# Mutating an antibody Fv against a Jonquetella copper chaperone

The target was a copper chaperone from Jonquetella: MGKRVYDVPDMHCEHCKKKIAAALKAAGAGFFGCKVSLEERTVTVSKDEIDVPKVLADTGYTATLRQA

The starting Fv, with heavy (HC) and light (LC) chains each numbered sequentially: VH: EVQLVESGGGLVQPGGSLRLSCAASGYVSTKLYTHWVRQAPGKGLEWVARVRPSSGSTSYNQKFKGRFTLSVDNSKNTAYLQMNSLRAEDTAVYYCARADGVWWGQGTLVTVSS VL: DIQMTQSPSSLSASVGDRVTITCRSSQSLYDSTFGNFLHWYQQKPGKAPKLLIYTASKLQSGVPSRFSGSGSGTDFTLTISSLQPEDFATYFCSQTYTDALTFGQGTKVEIK

In silico complex, binder last:
């Protein structure tokens, strides 16, 4: 199970978190291994099935893959 | 809204080959896995294989012993299932599914009969 | 390989009945980060499966609230609180803990 963690420093509030979660769900994530954490300012996915940087960029947020 | 359309099903003799297509539209990410799942008449759902469109990475149900091969054409947002050495027990409706089963096509019927 | 076993294989019920279907996996589907990789589908004759419940207990958008899911680890339950005429269908559980989409054998819900 190859987890991928993306840092999302611009996720400052619950409204930001909700927008990001909704965008990821619309792109097919959030059902099967996607976690949005406001506390850690991260998006964690279990599979590389969603282009997280692109989805977030289209929503107005920067996502940077954390090195393993 | 994501839409998936399967095609390429039909009647084929045992030992024959078919290539199924799964064309996707209304979808903005090229990284979503495409699964093939089949259902024999009156039976349950059986996973066949999956392919990751961005890399072409594949995983197969060992039951098919290399008879089935997946490929992608990203320019057409289409995944393919090449089925060779078909047997009567391969008769089924073949569905494609994405996002691990959030989206499904309507299926295409493959009948293997002499 | 993860084996998925549903119970019962079929049942007969009347409109308004409470219906319970169980699904058991041969190993835990629980992940501390993502929850349970267990999902429920409805399938009507001639149609593709339709997602009802994902990650054991979350209701898919557009699915009536009479559907609910519970359980964790290896034992899971789908409940229909008050059966409606449109709910007569076959129901499947599935797992996505591995790269394969493994399904239970299905439970056919028929009108009594």
């Amino acid at each position: 199970m190859g987890k991928r963690v993306y840092d999302v420093p611009d996720m400052h509030c619950e409204h930001c978190k909700k927008k990001i979660a909704a965008a990821l769900k619309a792109a097919g994530a959030g059902f099967f291994g996607c976690k949005v954490s406001l506390e850690e300012r991260t998006v964690t996915v279990s599979k590389d099935e969603i282009d997280v940087p692109k989805v977030l960029a289209d929503t107005g947020y920067t996502a940077t893959l954390r090195q393993a | 809204e994501v839409q998936l359309v399967e095609s390429g099903g039909g009647l084929v003799q045992p030992g024959g080959s078919l290539r199924l297509s799964c064309a996707a539209s209304g979808y903005v990410s090229t990284k979503l896995y495409t699964h093939w799942v089949r259902q024999a008449p009156g039976k349950g759902l059986e996973w066949v294989a999956r392919v990751r469109p961005s890399s072409g990475s594949t995983s197969y149900n060992q039951k098919f012993k290399g008879r089935f091969t997946l490929s992608v054409d990203n320019s057409k947002n289409t995944a393919y299932l090449q089925m060779n050495s078909l047997r009567a027990e391969d008769t089924a409706v073949y569905y494609c599914a994405r996002a691990d089963g959030v989206w499904w096509g309507q299926g295409t019927l493959v009948t293997v009969s002499s | 390989d993860i084996q998925m076993t549903q119970s019962p294989s079929s049942l007969s019920a009347s409109v308004g009945d409470r219906v319970t279907i169980t699904c058991r996996s041969s190993q835990s589907l629980y992940d501390s980060t993502f929850g349970n990789f267990l999902h429920w589908y409805q399938q009507k004759p001639g149609k593709a499966p339709k997602l009802l419940i994902y990650t054991a207990s979350k209701l898919q958008s557009g699915v009536p609230s009479r559907f609910s899911g519970s359980g964790s680890g290896t034992d899971f339950t789908l409940t229909i609180s008050s059966l409606q005429p449109e709910d007569f269908a076959t129901y499947f559980c599935s797992q996505t803990y591995t790269d394969a989409l493994t399904f239970g054998q299905g439970t056919k819900v028929e009108i009594k």

Every structure and outcome here came from a computer prediction, not an assay.

## Trial 1

The variant with LC aspartate 31 to tyrosine and LC tyrosine 54 to methionine was a much weaker predicted binder than the template, then the starting design. LC Asp31 in CDR-L1 had grazed target Met1 and Lys3, while framework LC Tyr54 rested on target Phe31. No reliable complex emerged, so the cost of losing that aromatic pairing could not be separated from that of losing the acid.

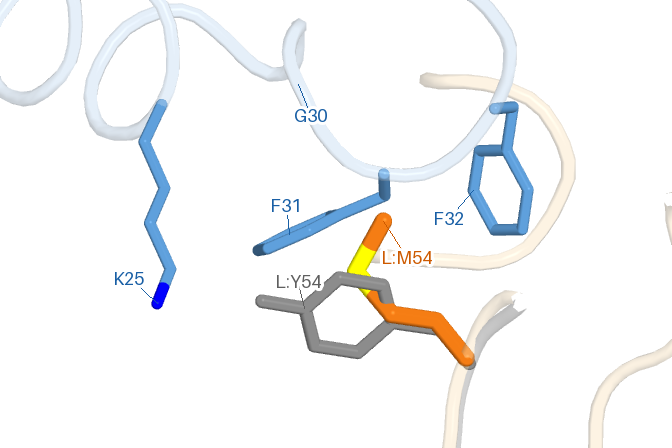
LC tyrosine 54 to methionine, overlaid on the earlier pose near target Phe31 and Phe32, with the old side chain gray, the new one orange and the target blue. Throughout, dashed lines are the polar contacts of just the one model drawn; the discussion ignores those that don't recur across predictions.

## Trial 2

With HC aspartate 100 to isoleucine and LC threonine 96 to serine, the model appeared to underperform the template badly. Both original residues, one in each CDR3, had touched target Phe32, and HC Asp100 also formed a salt bridge with target Lys47. The mutations removed a charge and a methyl group, but the placement was too uncertain to show which mattered.

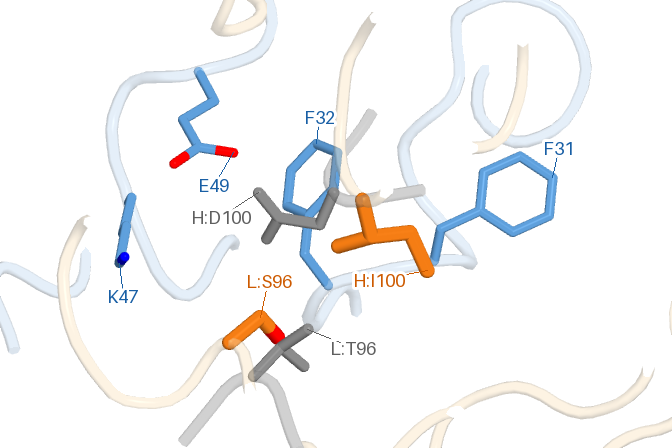
HC aspartate 100 to isoleucine and LC threonine 96 to serine, near target Phe32, Lys47 and Glu49.

## Trial 3

For LC aspartate 31 to isoleucine, phenylalanine 37 to leucine and threonine 98 to glycine, predicted binding seemed far below the template's. LC Phe37 had covered target Phe32 and Gly33, whereas the other two made only glancing contacts. Leucine may have covered that patch poorly, though no dependable pose was available to check.

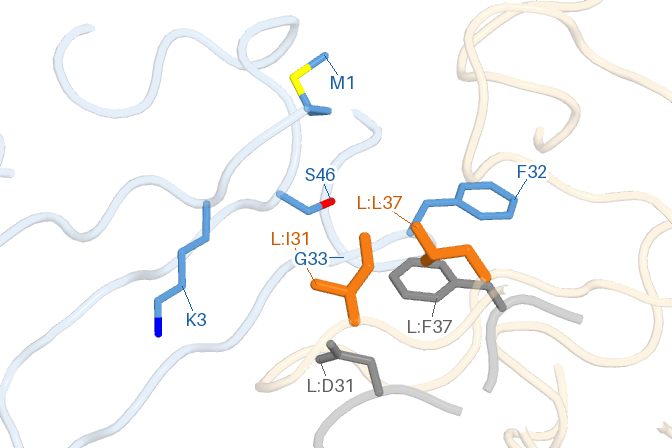
LC phenylalanine 37 to leucine and aspartate 31 to isoleucine, near target Met1, Lys3, Phe32 and Gly33.

## Trial 4

HC glycine 101 to alanine, LC phenylalanine 34 to isoleucine and LC threonine 96 to methionine made the binder much less potent than the template in the prediction. LC Phe34 had spread across target Lys3, Gly33 to Lys35 and Thr44 to Ser46, a largely strand surface that probably suited a flat ring. The other two mutations added bulk beside target Phe32. The variant could not be placed reliably.

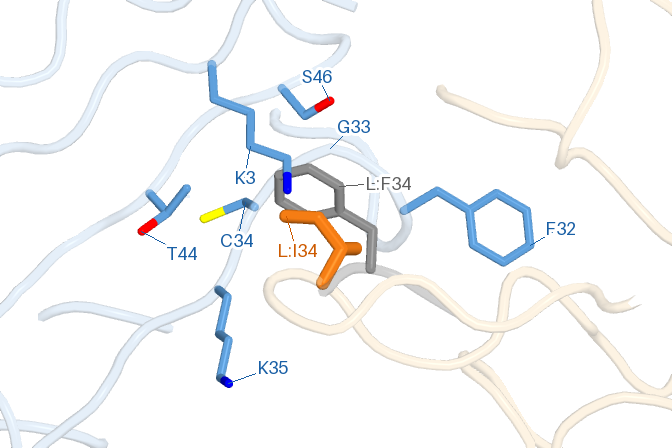
LC phenylalanine 34 to isoleucine, by target Lys3, Cys34, Lys35 and Thr44.

## Trial 5

The LC glutamine 60 to tyrosine variant was a stronger predicted binder than the template, and replaced it. Glutamine in CDR-L2 had only brushed target Phe31, but tyrosine settled against it. The added aromatic packing presumably outweighed the contact lost between LC Phe37 and target Phe32.

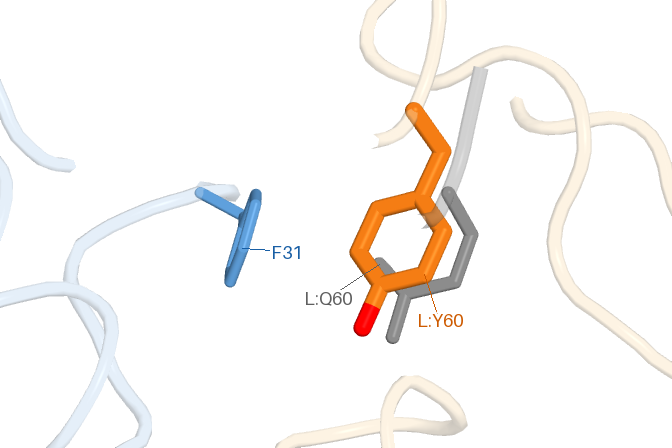
LC glutamine 60 to tyrosine, beside target Phe31.

## Trial 6

With HC tyrosine 27 to arginine, leucine 32 to glutamine and arginine 50 to histidine, the model appeared to underperform the template. In CDR-H1, Arg27 lost the tyrosine's contact with target Ala27, and Gln32 kept target Gly28 but lost Glu49. The binder moved, and the salt bridge from HC Lys31 to target Asp48 broke. Removing HC Arg50's positive charge near target Lys47 apparently did not compensate.

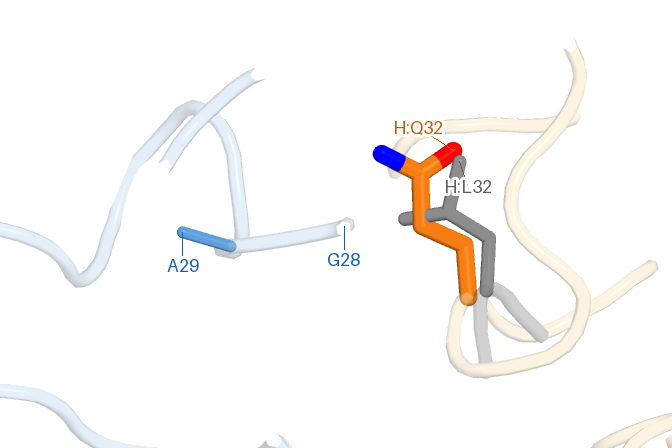
HC leucine 32 to glutamine, near target Gly28 and Ala29, with the old binder overlaid on the new pose.

## Trial 7

For HC alanine 99 to isoleucine with LC tyrosine 60 to glutamine, predicted binding seemed far below the template's. The reversion gave up the target Phe31 packing gained in trial 5. HC Ile99 still touched target Gly28, but HC Lys31 and Arg52 lost their bonds to target Asp48, so the larger side chain may also have nudged neighbouring loops.

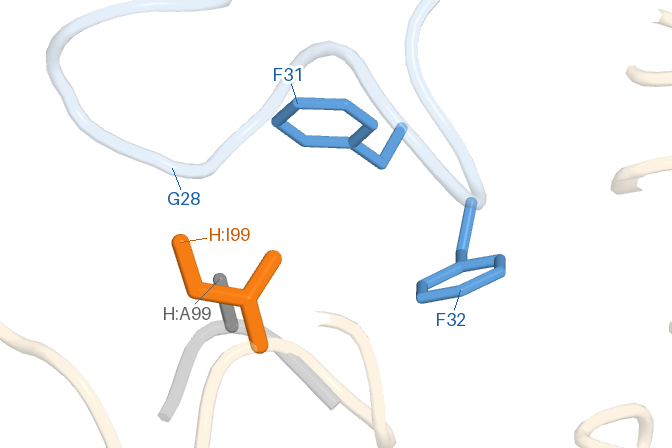
HC alanine 99 to isoleucine, near target Gly28, Phe31 and Phe32.

## Trial 8

HC aspartate 100 to leucine, LC aspartate 31 to asparagine and LC serine 32 to glycine left the binder less potent than the template in the prediction. HC Leu100 lay against target Phe32 and Lys47 without the old salt bridge. LC Asp31 had been pairing with target Lys3, and neither Asn31 nor Gly32 kept a lasting contact. Neutralizing both acids may have cost more than the leucine returned.

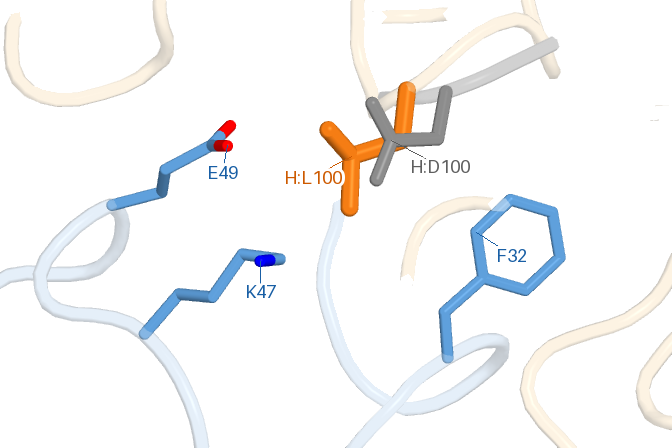
HC aspartate 100 to leucine, near target Phe32, Lys47 and Glu49.

## Trial 9

The HC serine 29 to valine variant was a much weaker predicted binder than the template. Serine had only skimmed target Glu49, and valine made no stable contact. Yet the binder repositioned, separating HC Tyr27 from target Ala27 and HC Lys31 from target Asp48 and Glu49. A branched side chain may have disturbed the shape of CDR-H1.

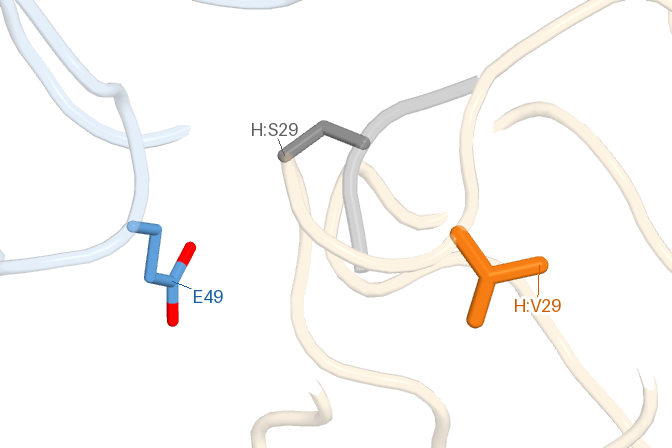
HC serine 29 to valine, near target Glu49.

## Trial 10

With HC lysine 31 to tyrosine, HC aspartate 100 to glutamate and LC threonine 33 to tyrosine, the model appeared to fall far short of the template. HC Tyr31 traded the salt bridge with target Asp48 for packing against Ile50 and Asp51. HC Glu100 kept its bridge to target Lys47 but now pressed against the like-charged Glu49. LC Tyr33 exchanged a hydrogen bond to target Lys3 for a backbone one with Lys35. The extra packing seemingly did not repay these polar changes.

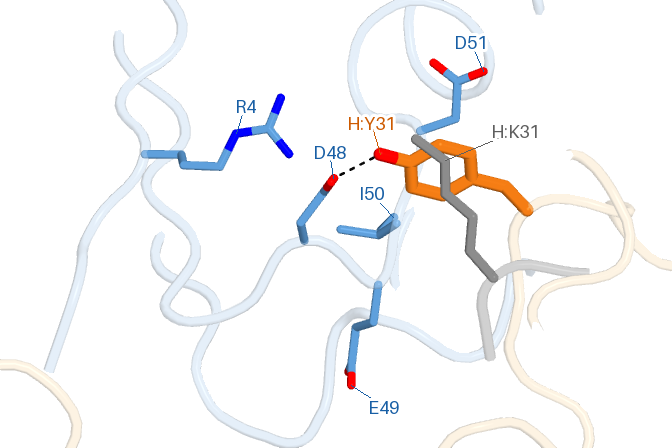
HC lysine 31 to tyrosine, near target Asp48, Glu49, Ile50 and Asp51.

## Trial 11

For HC arginine 52 to lysine with LC phenylalanine 34 to isoleucine, predicted binding seemed far below the template's. HC Arg52 in CDR-H2 had hydrogen-bonded to the backbone of target Asp48, and LC Phe34 had covered the strand surface. As in trial 4, no trustworthy complex formed, which cast suspicion on the shared isoleucine.

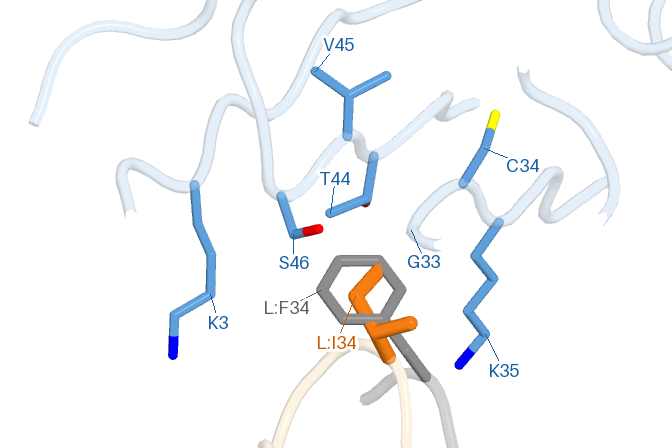
LC phenylalanine 34 to isoleucine, by target Gly33 to Lys35 and Thr44 to Ser46.

## Trial 12

HC serine 29 to alanine, threonine 30 to serine and arginine 52 to lysine made the binder more potent than the template in the prediction, and all three were kept. HC Lys52 retained the backbone hydrogen bond to target Asp48 and added a salt bridge, while HC Lys31 lost its own. HC Ala29 and Ser30 made no lasting contact, so any contribution was probably indirect. Lysine 52 was evidently tolerated here, further implicating LC Ile34 in trial 11.

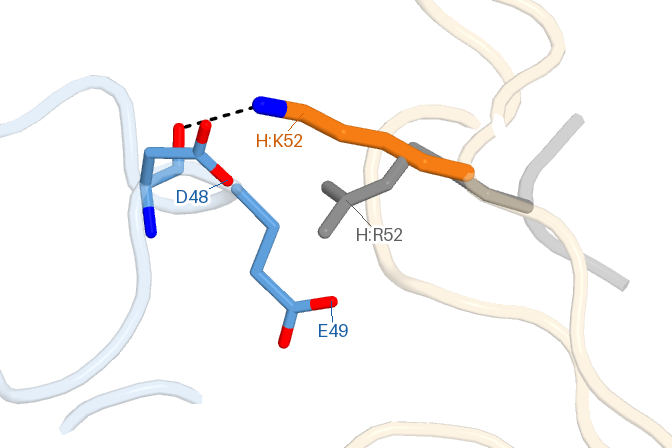
HC arginine 52 to lysine, near target Asp48 and Glu49.

## Trial 13

The variant with HC leucine 32 to tyrosine, LC threonine 33 to glycine and LC tyrosine 54 to asparagine was a much weaker predicted binder than the template. The original residues had held three separate patches: target Gly28 and Glu49, Lys3 and Lys35, and Phe31 and Phe32, respectively. Both LC mutations stripped away contacting groups, but without a credible pose the cause stayed open.

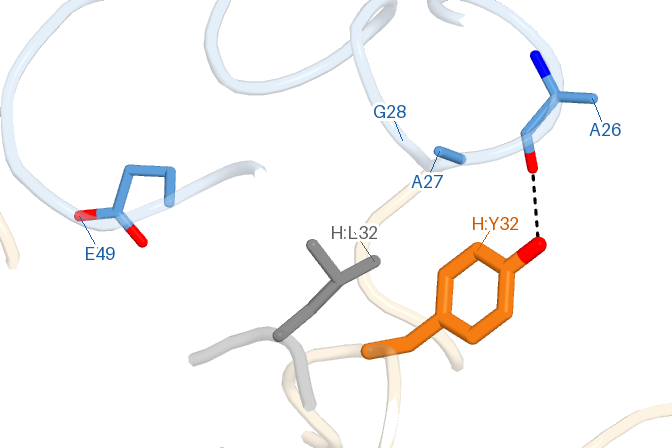
HC leucine 32 to tyrosine, near target Ala27, Gly28 and Glu49.

## Trial 14

With HC leucine 32 to arginine, HC valine 102 to proline and LC aspartate 31 to arginine, the model appeared to trail the template by a wide margin. HC Pro102 lost valine's hydrophobic contact with target Phe31 and Phe32, while LC Arg31 still only grazed target Met1. HC Arg32 hydrogen-bonded to the backbone of target Gly28, but the binder shifted and HC Tyr33 left target Glu49. The new backbone bonds apparently could not replace the lost packing.

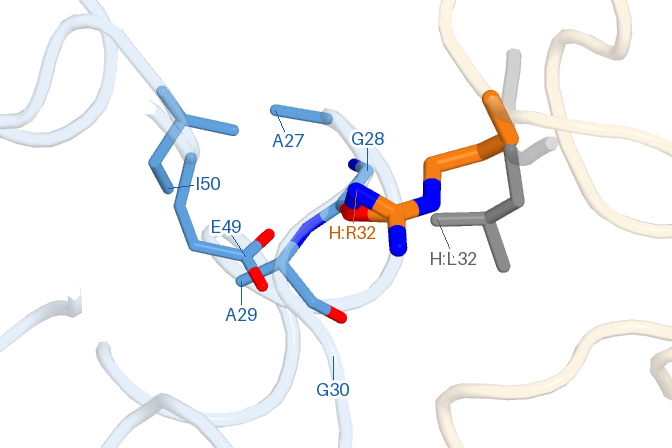
HC leucine 32 to arginine, near target Gly28 and Glu49, with the old binder overlaid on the new pose.

## Trial 15

For HC aspartate 100 to tyrosine with LC aspartate 31 to glutamate, predicted binding seemed higher than the template's, and both were carried forward. HC Tyr100 gave up the salt bridge with target Lys47 but lay against Phe32, Lys47 and Asp48, while HC Tyr33 gained a hydrogen bond to the Lys47 backbone. The longer LC Glu31 packed against target Met1 and formed a salt bridge with Lys3. Either mutation could have supplied the gain.

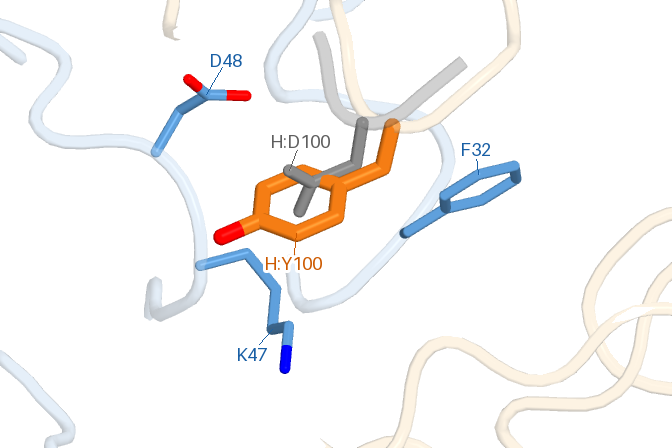
HC aspartate 100 to tyrosine, beside target Phe32, Lys47 and Asp48.

## Trial 16

HC alanine 99 to glutamine with LC tyrosine 54 to phenylalanine left the binder much less potent than the template in the prediction. LC Phe54 kept the contacts with target Phe31 and Phe32. HC Gln99 added a hydrogen bond to the backbone of target Gly28, but HC Leu32 lost target Asp48 and HC Tyr33 lost Lys47. As in trial 7, bulk at position 99 may have displaced neighbours, though the missing tyrosine hydroxyl could also have mattered.

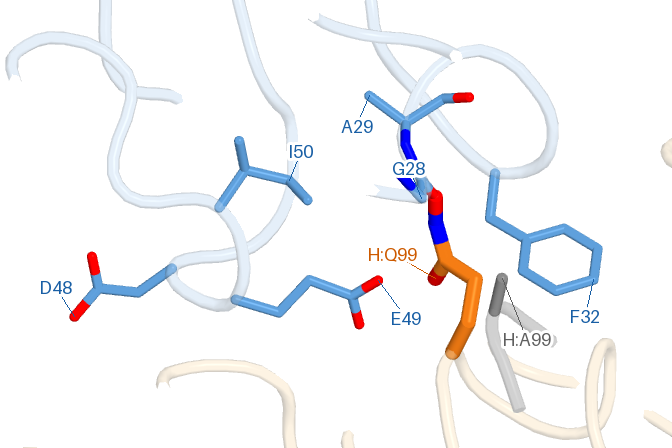
HC alanine 99 to glutamine, near target Gly28, Phe32 and Glu49.

## The best design and what the target wanted

The trial 15 variant was best overall, with a confidently modelled interface and far better predicted binding than the start: VH: EVQLVESGGGLVQPGGSLRLSCAASGYVASKLYTHWVRQAPGKGLEWVARVKPSSGSTSYNQKFKGRFTLSVDNSKNTAYLQMNSLRAEDTAVYYCARAYGVWWGQGTLVTVSS VL: DIQMTQSPSSLSASVGDRVTITCRSSQSLYESTFGNFLHWYQQKPGKAPKLLIYTASKLYSGVPSRFSGSGSGTDFTLTISSLQPEDFATYFCSQTYTDALTFGQGTKVEIK

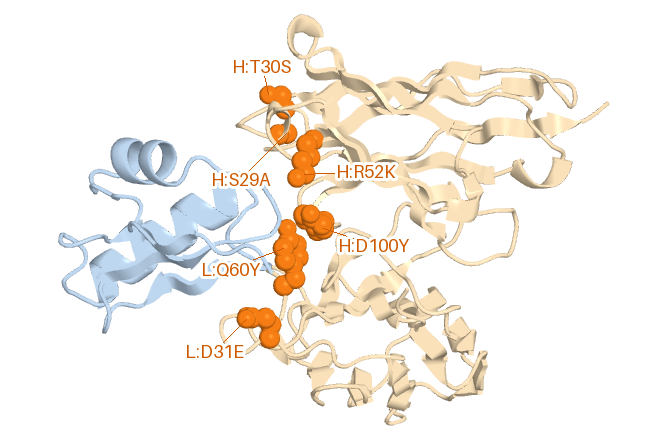
The final complex, with the target pale blue, the binder pale orange and the side chains changed from the start as orange spheres.

The predictions favored aromatic and hydrophobic cover for target Phe31 and Phe32, supplied by LC Phe37, Tyr54 and Tyr60 and by HC Tyr100 and Val102. Only LC Tyr60 improved the prediction as a lone mutation. The strand surface seemed to need the broad ring of LC Phe34.

At the edges, the models favored an acid at LC 31 and a hydrogen-bonding threonine at LC 33 for target Lys3. HC Lys52 met the acidic Asp48 and Glu49 loop, finally pairing with Glu49, while HC Tyr33 and CDR-L3 hydrogen-bonded to target Lys47.

The predictions argued against valine at HC 29 and, less directly because other mutations came along, against enlarging HC Ala99, replacing HC Leu32 or LC Tyr54, and removing the LC Phe34 ring or the LC 31 charge.